Side-chain substitutions in a nanobody against an Aha1-like protein from Acidimicrobiia

A phenylalanine on a helix near the target's C terminus marked the site, a surface rich in aromatic and acidic side chains. The target was the Activator of Hsp90 ATPase homologue 1/2-like C-terminal domain-containing protein from Acidimicrobiia, and the binder was a nanobody of 120 residues. All structures and outcomes were computed rather than measured, and real binding may differ.

Target sequence: MHDDQNGEVTESNGRRVLRFVRRFPAAPTEVWSAITEPERMARWAYPGTIELRVGGAVRFDYGEQGEGNGVVLACVEHSLLEYEWGEGSDQWHIRYELVDDGEGGTVLTFDHFLPDPSNAEFAAGWHWHLERLGEIVVGRETADVQSDDRFLALMEMYSSR

Starting nanobody: EVQLAESGGGLVEPGGSLRLSCAASGRDIRVYDMGWGRQAPGKQRELVATIDYRGTADYVDSVKGRFTISRDNAKNTVYLQMNSLKPEDTAVYYCNARELQYTRPRITSWGQGTQVTVSS

Predicted starting complex, target first:
């Protein structure tokens, strides 16, 4: 059975992309805050900072493993955030598009362009992270249940497609 | 963070065998692709065997047919069975873990290493 929360590989402007479409019962300003403020980002994704302007610096903190460094490619407050980080074959490129649903909520389109959009690991990883984003934007605690079991279940789902 | 502790190294004659073990702690290796690398004196470290989270193994040509990597997720341990050892296999062997979850594209964990010497 098709699940609207699942990622799908499709095309965007002639490029292959792993795309998730998610609806949140929170305004675009709330979702924007969750994907841009360092303290909030750290709760659902990875510690880091983003200078919110085209050409702004992106920095992810990997602790003893170093940093992920990158640049903002597009930024329209409360609407569009696109950036890349990393280098060479380990370069990452993602895009968030937020649209007001007219009912106090937001439709998020999340695109992953690099690395390889068809890789099940990235699909499972983003699915898992976006579930946590959904909790954050409605004011719920992300449980200490960052369960390896949930991630492995998602891996099984995406690998069997 | 996963911590990796290797054991089983030692001195062995050419043609002999050794079995290396890598005990992981801090995280469950079910969410990792695992591997063994080695570093000979004056050389860069190289991966020689990998085993993904599903148990699929891959090897560099120089060890194919002689080395076997395996994983025991219940014991949180990875093994490298090394048979038909040659002097050129002499190196420090390191356990390697690459987390499956996407958020750390540059994160690779390595153990402290265990010395393997073939007829020193």
């Amino acid at each position: 059975m098709h699940d609207d929360q699942n990622g799908e590989v499709t095309e965007s402007n002639g490029r292959r992309v792993l795309r998730f479409v998610r609806r949140f019962p929170a305004a675009p300003t709330e979702v924007w805050s969750a994907i841009t403020e360092p303290e909030r980002m750290a709760r659902w994704a990875y510690p880091g900072t983003i200078e919110l302007r085209v050409g702004g610096a992106v920095r992810f903190d990997y602790g003893e493993q170093g940093e992920g460094n990158g640049v903002v490619l597009a930024c329209v407050e409360h609407s569009l955030l696109e950036y890349e980080w990393g280098e060479g074959s380990d370069q990452w490129h993602i895009r968030y598009e937020l649209v007001d649903d007219g009912e106090g909520g937001t439709v998020l389109t999340f695109d992953h362009f690099l690395p390889d959009p068809s890789n099940a690991e990235f699909a499972a990883g983003w699915h898992w992270h976006l579930e946590r984003l959904g909790e954050i934007v409605v004011g719920r605690e992300t449980a200490d249940v960052q369960s390896d079991d949930r991630f492995l279940a998602l891996m099984e789902m995406y690998s069997s497609r | 963070e996963v911590q990796l502790a290797e054991s089983g190294g030692g001195l062995v004659e050419p043609g002999g065998s050794l079995r290396l073990s890598c005990a992981a702690s801090g995280r469950d290796i079910r969410v990792y692709d695992m591997g063994w690398g080695r570093q000979a004196p004056g050389k860069q470290r190289e991966l020689v065997a990998t085993i993904d989270y599903r148990g699929t193994a891959d090897y560099v040509d120089s060890v194919k047919g002689r080395f076997t990597i395996s994983r025991d997720n219940a014991k949180n341990t990875v093994y490298l069975q090394m048979n038909s050892l040659k002097p050129e296999d002499t190196a420090v062997y390191y356990c390697n873990a690459r987390e499956l979850q996407y958020t750390r594209p540059r994160i690779t964990s390595w153990g402290q290493g265990t010395q393997v010497t073939v007829s020193s």

Residues were numbered sequentially along each chain, without an antibody numbering scheme. Initially, the nanobody's first binding loop, CDR1, faced target D148, D149 and L152, and CDR2 met target M155 and S159. CDR3 stretched from target F151 across E121, F122 and H129 to Y62 and Q65. Each trial altered the reference, meaning the best design so far, and was compared with it.

Trial 1 changed R to S at position 30, Y to Q at 102, I to V at 107 and T to G at 108, and the design ranked lower. Binder S30 lacked the arginine's salt bridge to target D149, and Q102 lay against target F151 instead of F122 and H129. V107 lost target Y62, and G108 lost a backbone hydrogen bond to target Q65. A new salt bridge from binder R54 to target E156 apparently did not compensate.

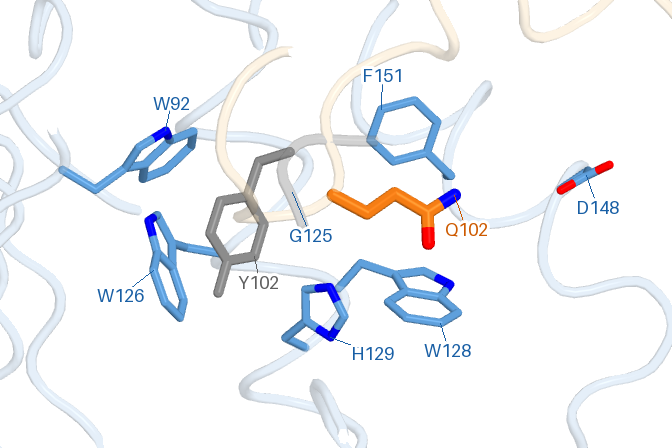
Y to Q at position 102 near target H129 and F151, with the old side chain gray, the new one orange and target residues blue. Dashes in these pictures mark polar contacts in a single prediction; a bond that most other predictions lack is treated as absent in the text.

Trial 2 substituted D to S at position 33, giving a binder expected to be weaker. This CDR1 aspartate had no persistent contact with the target, yet the variant could not be placed with confidence. The contacts did not explain the result.

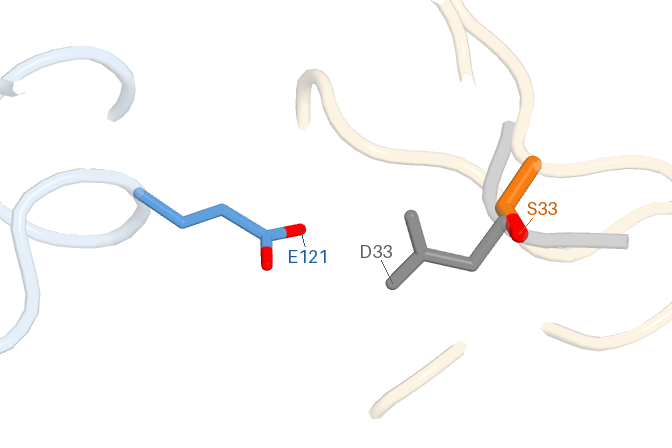
D to S at position 33, shown with target E121.

Trial 3 combined D to I at position 33 with Y to D at position 102 and ranked far lower. No reliable complex emerged. Binder Y102 had rested on target F122 and H129, and a small anion may have suited this aromatic, acid-bordered surface poorly, although position 33 could also have contributed.

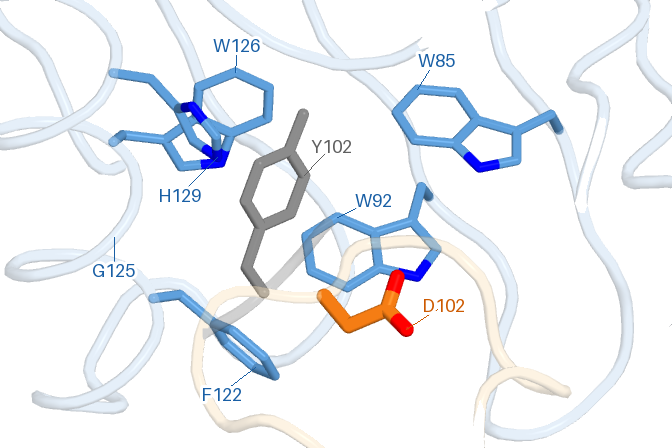
Y to D at position 102, shown with target F122, W126 and H129.

Trial 4 changed R to K at position 27, L to Y at 100, T to I at 103 and R to Q at 106. It ranked lower, and its placement was uncertain. In the reference, binder R27 paired with target D148, L100 lay against target E121 and F151, and T103 touched target H129, while R106 had no regular partner. Tyrosine may have been too bulky at 100, but no substitution was isolated.

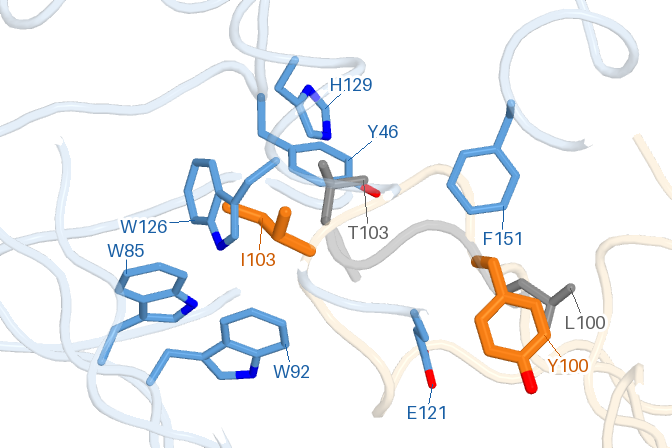
T to I at position 103 and L to Y at position 100, with target E121, H129 and F151.

With D to N at position 33 and Y to G at position 53, trial 5 was expected to bind more weakly. The prediction settled on no dependable arrangement. Glycine removed the CDR2 ring that had covered target M155, though altering position 33 alone had already been unfavorable.

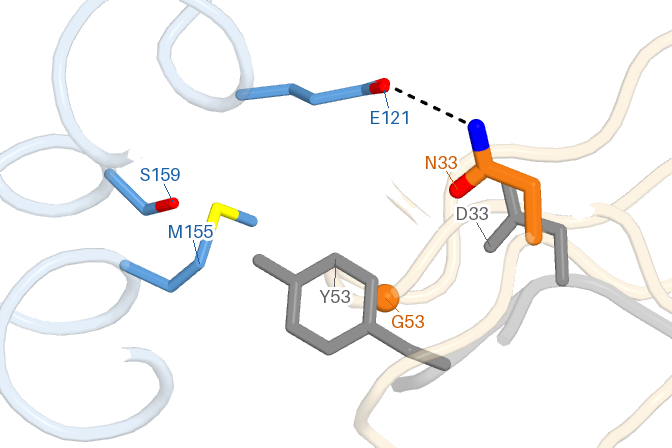
Y to G at position 53 and D to N at position 33, with target E121, M155 and S159.

Trial 6 substituted Y to K at position 102, and the modelled interface improved. Whereas the tyrosine had contacted target F122 and H129, the lysine ran along target G125 and F151, and binder T103 gained contact with target W92. A flexible chain with a positive tip plausibly suited aromatic residues bordered by acids. This design became the reference.

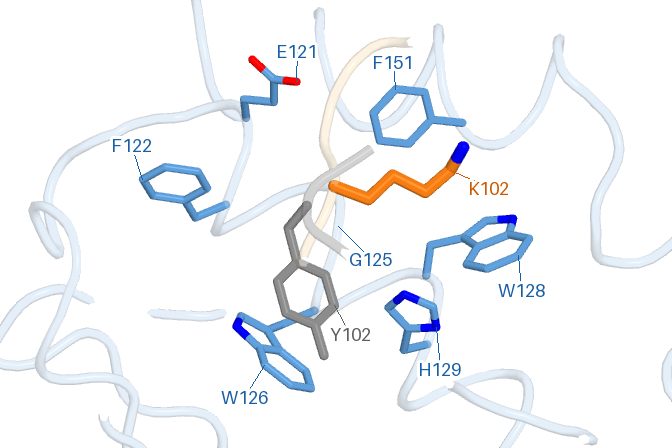
Y to K at position 102, among target F122, G125, H129 and F151.

Trial 7 changed Y to W at position 53, Q to F at 101, K to R at 102 and T to G at 103, and it ranked higher. The larger ring of binder W53 spread beyond target M155 to L152 and E156. F101 kept the glutamine's backbone hydrogen bond to target E121 and its contact with F122, while also reaching target W92, G125, W126 and H129. R102 lay against target W128 and F151 and formed a salt bridge with D148, which binder R27 relinquished.

Binder G103 made only a backbone hydrogen bond to target H129. Much of the surface that the threonine had covered now met F101, suggesting that glycine made room for the ring. Elsewhere, binder R98 paired with target E121, V31 reached target F151 and L100 reached target M155, while R104 left target Y46 and Y62. All four substitutions were carried forward, with their separate contributions unresolved.

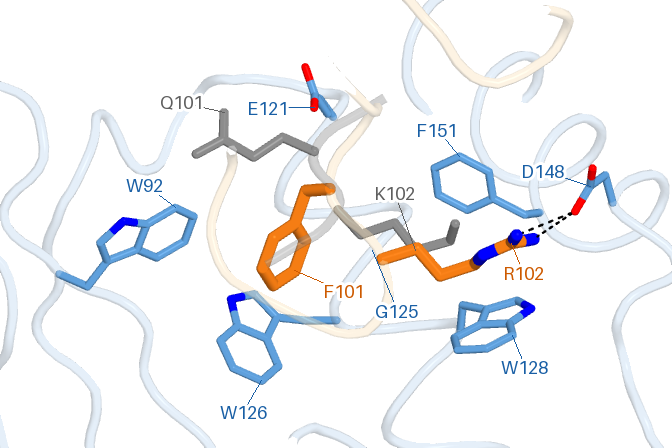
K to R at position 102 and Q to F at position 101, with target W92, W126, W128, D148 and F151.

Trial 8, R to D at position 30 with R to Q at position 106, left the ranking essentially unchanged. Binder D30 lost the salt bridge to target D149 and only grazed L152, while Q106 touched target F122 as the arginine had. Binder D28 no longer sat close to the similarly charged target D148. Either the bridge mattered little or its loss was offset, and the reference was retained.

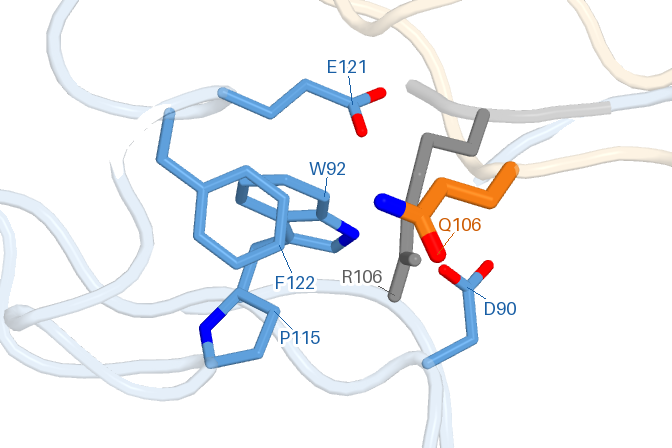
R to Q at position 106, shown with target W92, E121 and F122.

In trial 9, F to N at position 101 and R to Y at position 102 made the modelled interface deteriorate. The small, polar N101 no longer reached target G125, W126 or H129. Binder Y102 still met target W128 and F151 but offered D148 a hydrogen bond in place of a salt bridge, and binder R98 separated from target E121. Reduced burial and charge pairing were both plausible causes.

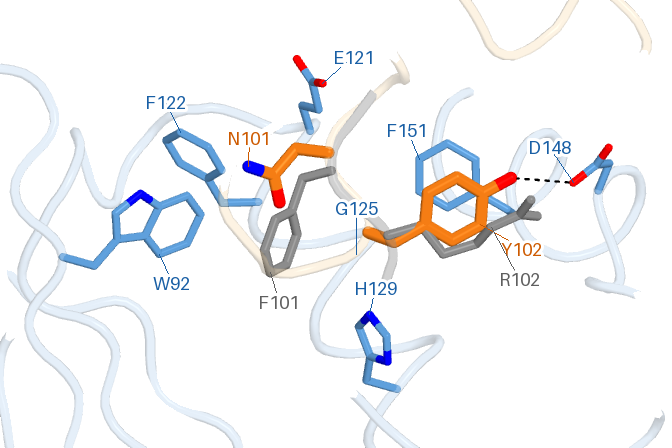
F to N at position 101 and R to Y at position 102, with target W92, H129, D148 and F151.

Trial 10 changed L to M at position 100 and R to L at position 102, and a weaker binder was expected. Methionine preserved the contacts with target E121, F151 and M155. Binder L102, however, lost target W128, F151 and D148 and merely brushed W92 and H129. That loss seemed the likelier cause, even though binder R27 resumed its pairing with target D148.

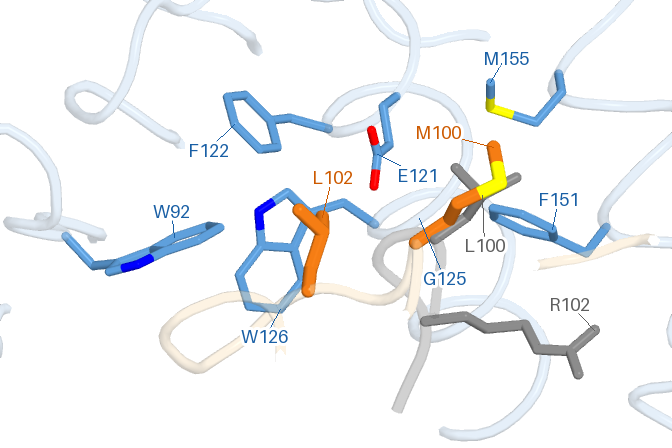
R to L at position 102 and L to M at position 100, with target W92, F151 and M155 and the old binder laid onto the new pose.

Trial 11 substituted I to V at position 107 and ranked about level with the reference, which was kept. The shorter side chain stayed on target Q65 but lost Y62. That contact appeared dispensable, hinting that the other substitutions accounted for the outcome of trial 1.

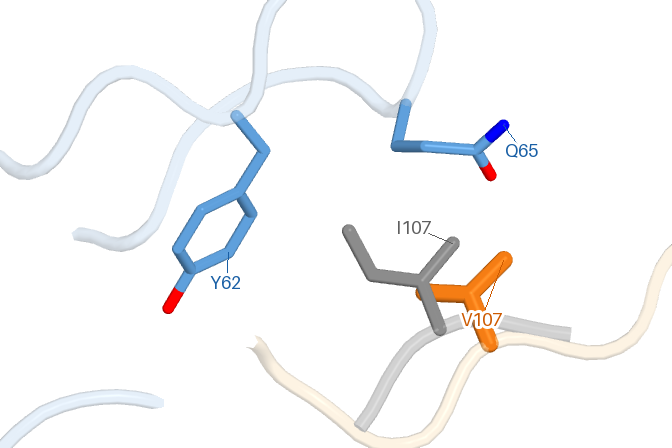
I to V at position 107, beside target Y62 and Q65.

After R to G at position 30 and V to S at position 31 in trial 12, the modelled interface deteriorated sharply. Binder G30 lost the bridge to target D149 and most contact with L152. S31 hydrogen-bonded to target D148 and still touched F151, but lacked the valine's contact with L152. Since losing R30 had been tolerated in trial 8, the cause may have been the missing nonpolar cover from V31, or a loop loosened by glycine.

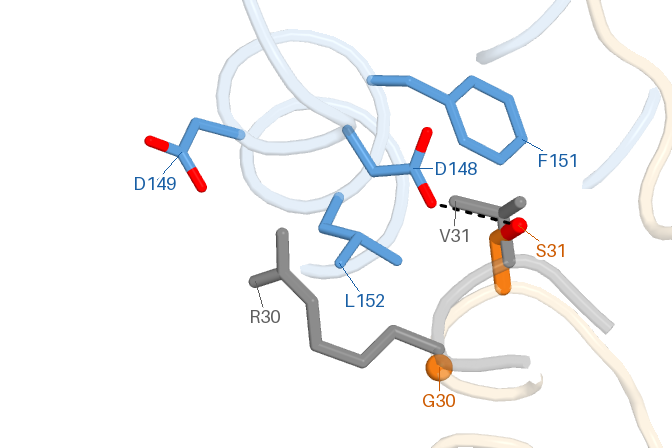
V to S at position 31 and R to G at position 30, with target D148, D149, F151 and L152.

Trial 13 changed F to R at position 101 and R to Q at position 102, and it ranked lower. Binder R101 left the aromatic pocket around target W92, F122 and W126 and only skimmed F151. Q102 made a backbone hydrogen bond to target H129 but lost W128, F151 and D148. Renewed contacts of binder R27 with target D148 and of binder R104 with target Y46 were apparently insufficient replacements.

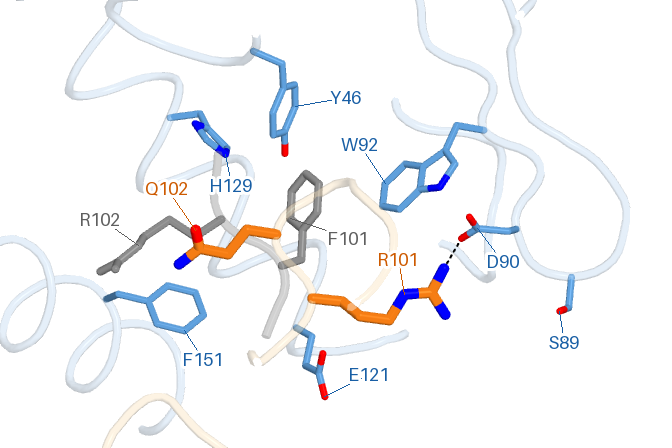
F to R at position 101 and R to Q at position 102, with target W92, E121, H129 and F151.

Trial 14, L to V at position 100 with P to Y at position 105, was expected to be a much weaker binder. Valine kept the leucine's partners, but tyrosine lost the proline's contact with target Y62 and found no lasting substitute. Target E121 also lost its salt bridge to binder R98 and its hydrogen bond to the F101 backbone. Removing a rigid proline or adding a branch near the backbone may have distorted CDR3.

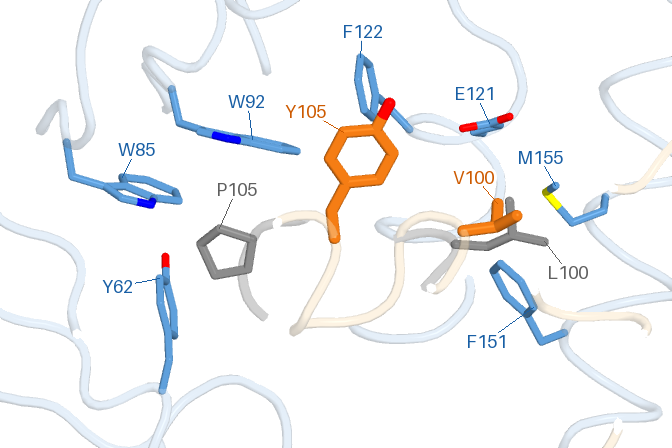
L to V at position 100 and P to Y at position 105, with target Y62, E121, F151 and M155.

Trial 15 changed R to T at position 30, W to L at 53, R to Y at 54 and R to F at 102. It ranked far lower, and the nanobody shifted on the target. The arginines' salt bridges to target D149, E156 and D148 disappeared, and binder L53 made only glancing contact with target L152 and M155. Y54 lay on target M155 and F102 on target W128 and F151, suggesting that aromatic contact could not make up for the combined losses.

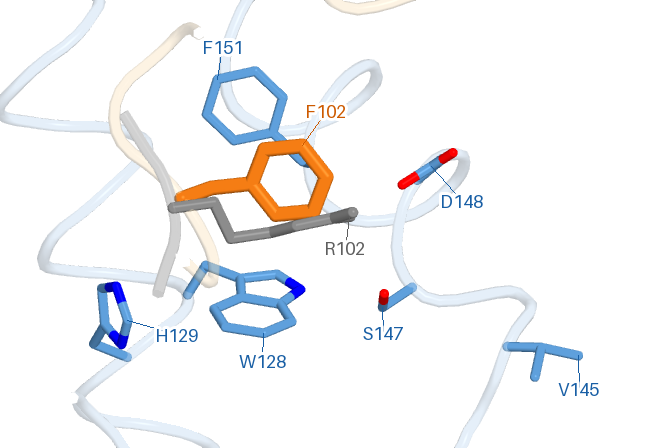
R to F at position 102, among target W128, D148 and F151.

Trial 16 changed R to F at position 30, R to G at 98, L to M at 100 and F to Y at 101, and much weaker binding was predicted. No trustworthy placement was obtained. The substitutions removed the binder's charged partners for target D149 and E121 and added a hydroxyl to the ring that had filled the aromatic pocket. Any of these might have contributed.

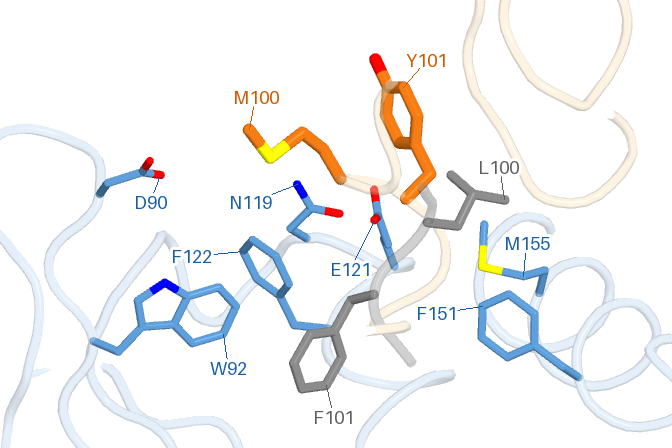
F to Y at position 101 and L to M at position 100, with target W92, E121 and F151 and the variant laid onto the earlier design's pose.

Trial 17 combined D to T at position 28 with R to S at position 106, and the modelled interface improved. Binder D28 had sat near the negative charge of target D148, whereas neutral T28 touched it only lightly. S106 gave up the arginine's contact with target F122. Relief of repulsion was plausible but unproven, since the substitutions came together and that close approach had also vanished in variants that did not improve. Both were kept.

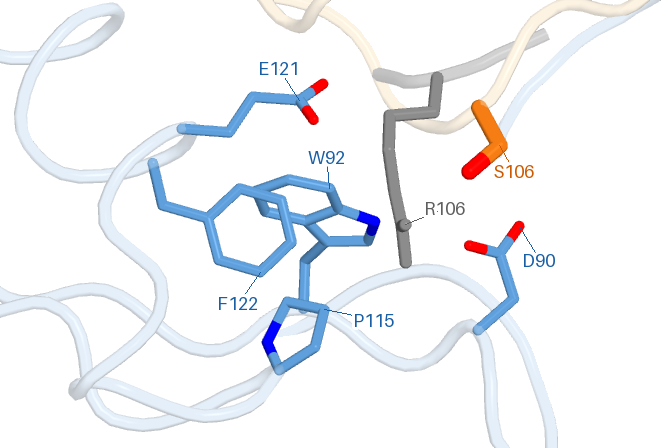
R to S at position 106, shown with target W92, E121 and F122.

The trial 17 design was the best overall, ranking far higher than the start with a confidently predicted interface. It differed from the starting nanobody by T28, W53, F101, R102, G103 and S106.

Final nanobody: EVQLAESGGGLVEPGGSLRLSCAASGRTIRVYDMGWGRQAPGKQRELVATIDWRGTADYVDSVKGRFTISRDNAKNTVYLQMNSLKPEDTAVYYCNARELFRGRPSITSWGQGTQVTVSS

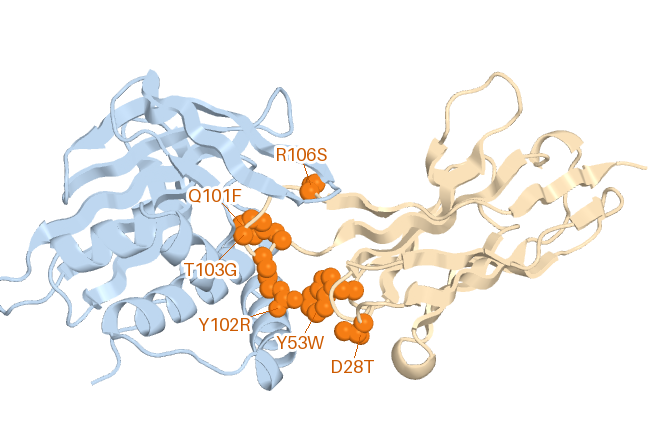
The final complex, with the target pale blue, the binder pale orange and side chains that differ from the start as orange spheres.

The predictions favored an interface centered on CDR3. They preferred phenylalanine at binder position 101 against target W92, F122 and W126, accompanied by glycine at 103. At 102 they favored a long, positive side chain, with arginine lying along target W128 and F151 and pairing with D148. Binder V31, W53 and L100 supplied nonpolar cover for the target helix bearing F151, L152 and M155, and binder P105 met target Y62 and W92. Binder R98, R54 and R30 matched target E121, E156 and D149, respectively, although R30 appeared replaceable. Neutral residues suited positions 28 and 106, and either isoleucine or valine served at 107.

The predictions disfavored polar or charged residues at 101, neutral or acidic ones at 102, smaller side chains at 31 and 53, and replacement of L100 and P105, although this evidence came mostly from combined substitutions. They also favored leaving binder D33 alone: despite its nearness to the acidic target E121 in the final model, every variant that replaced it ranked lower.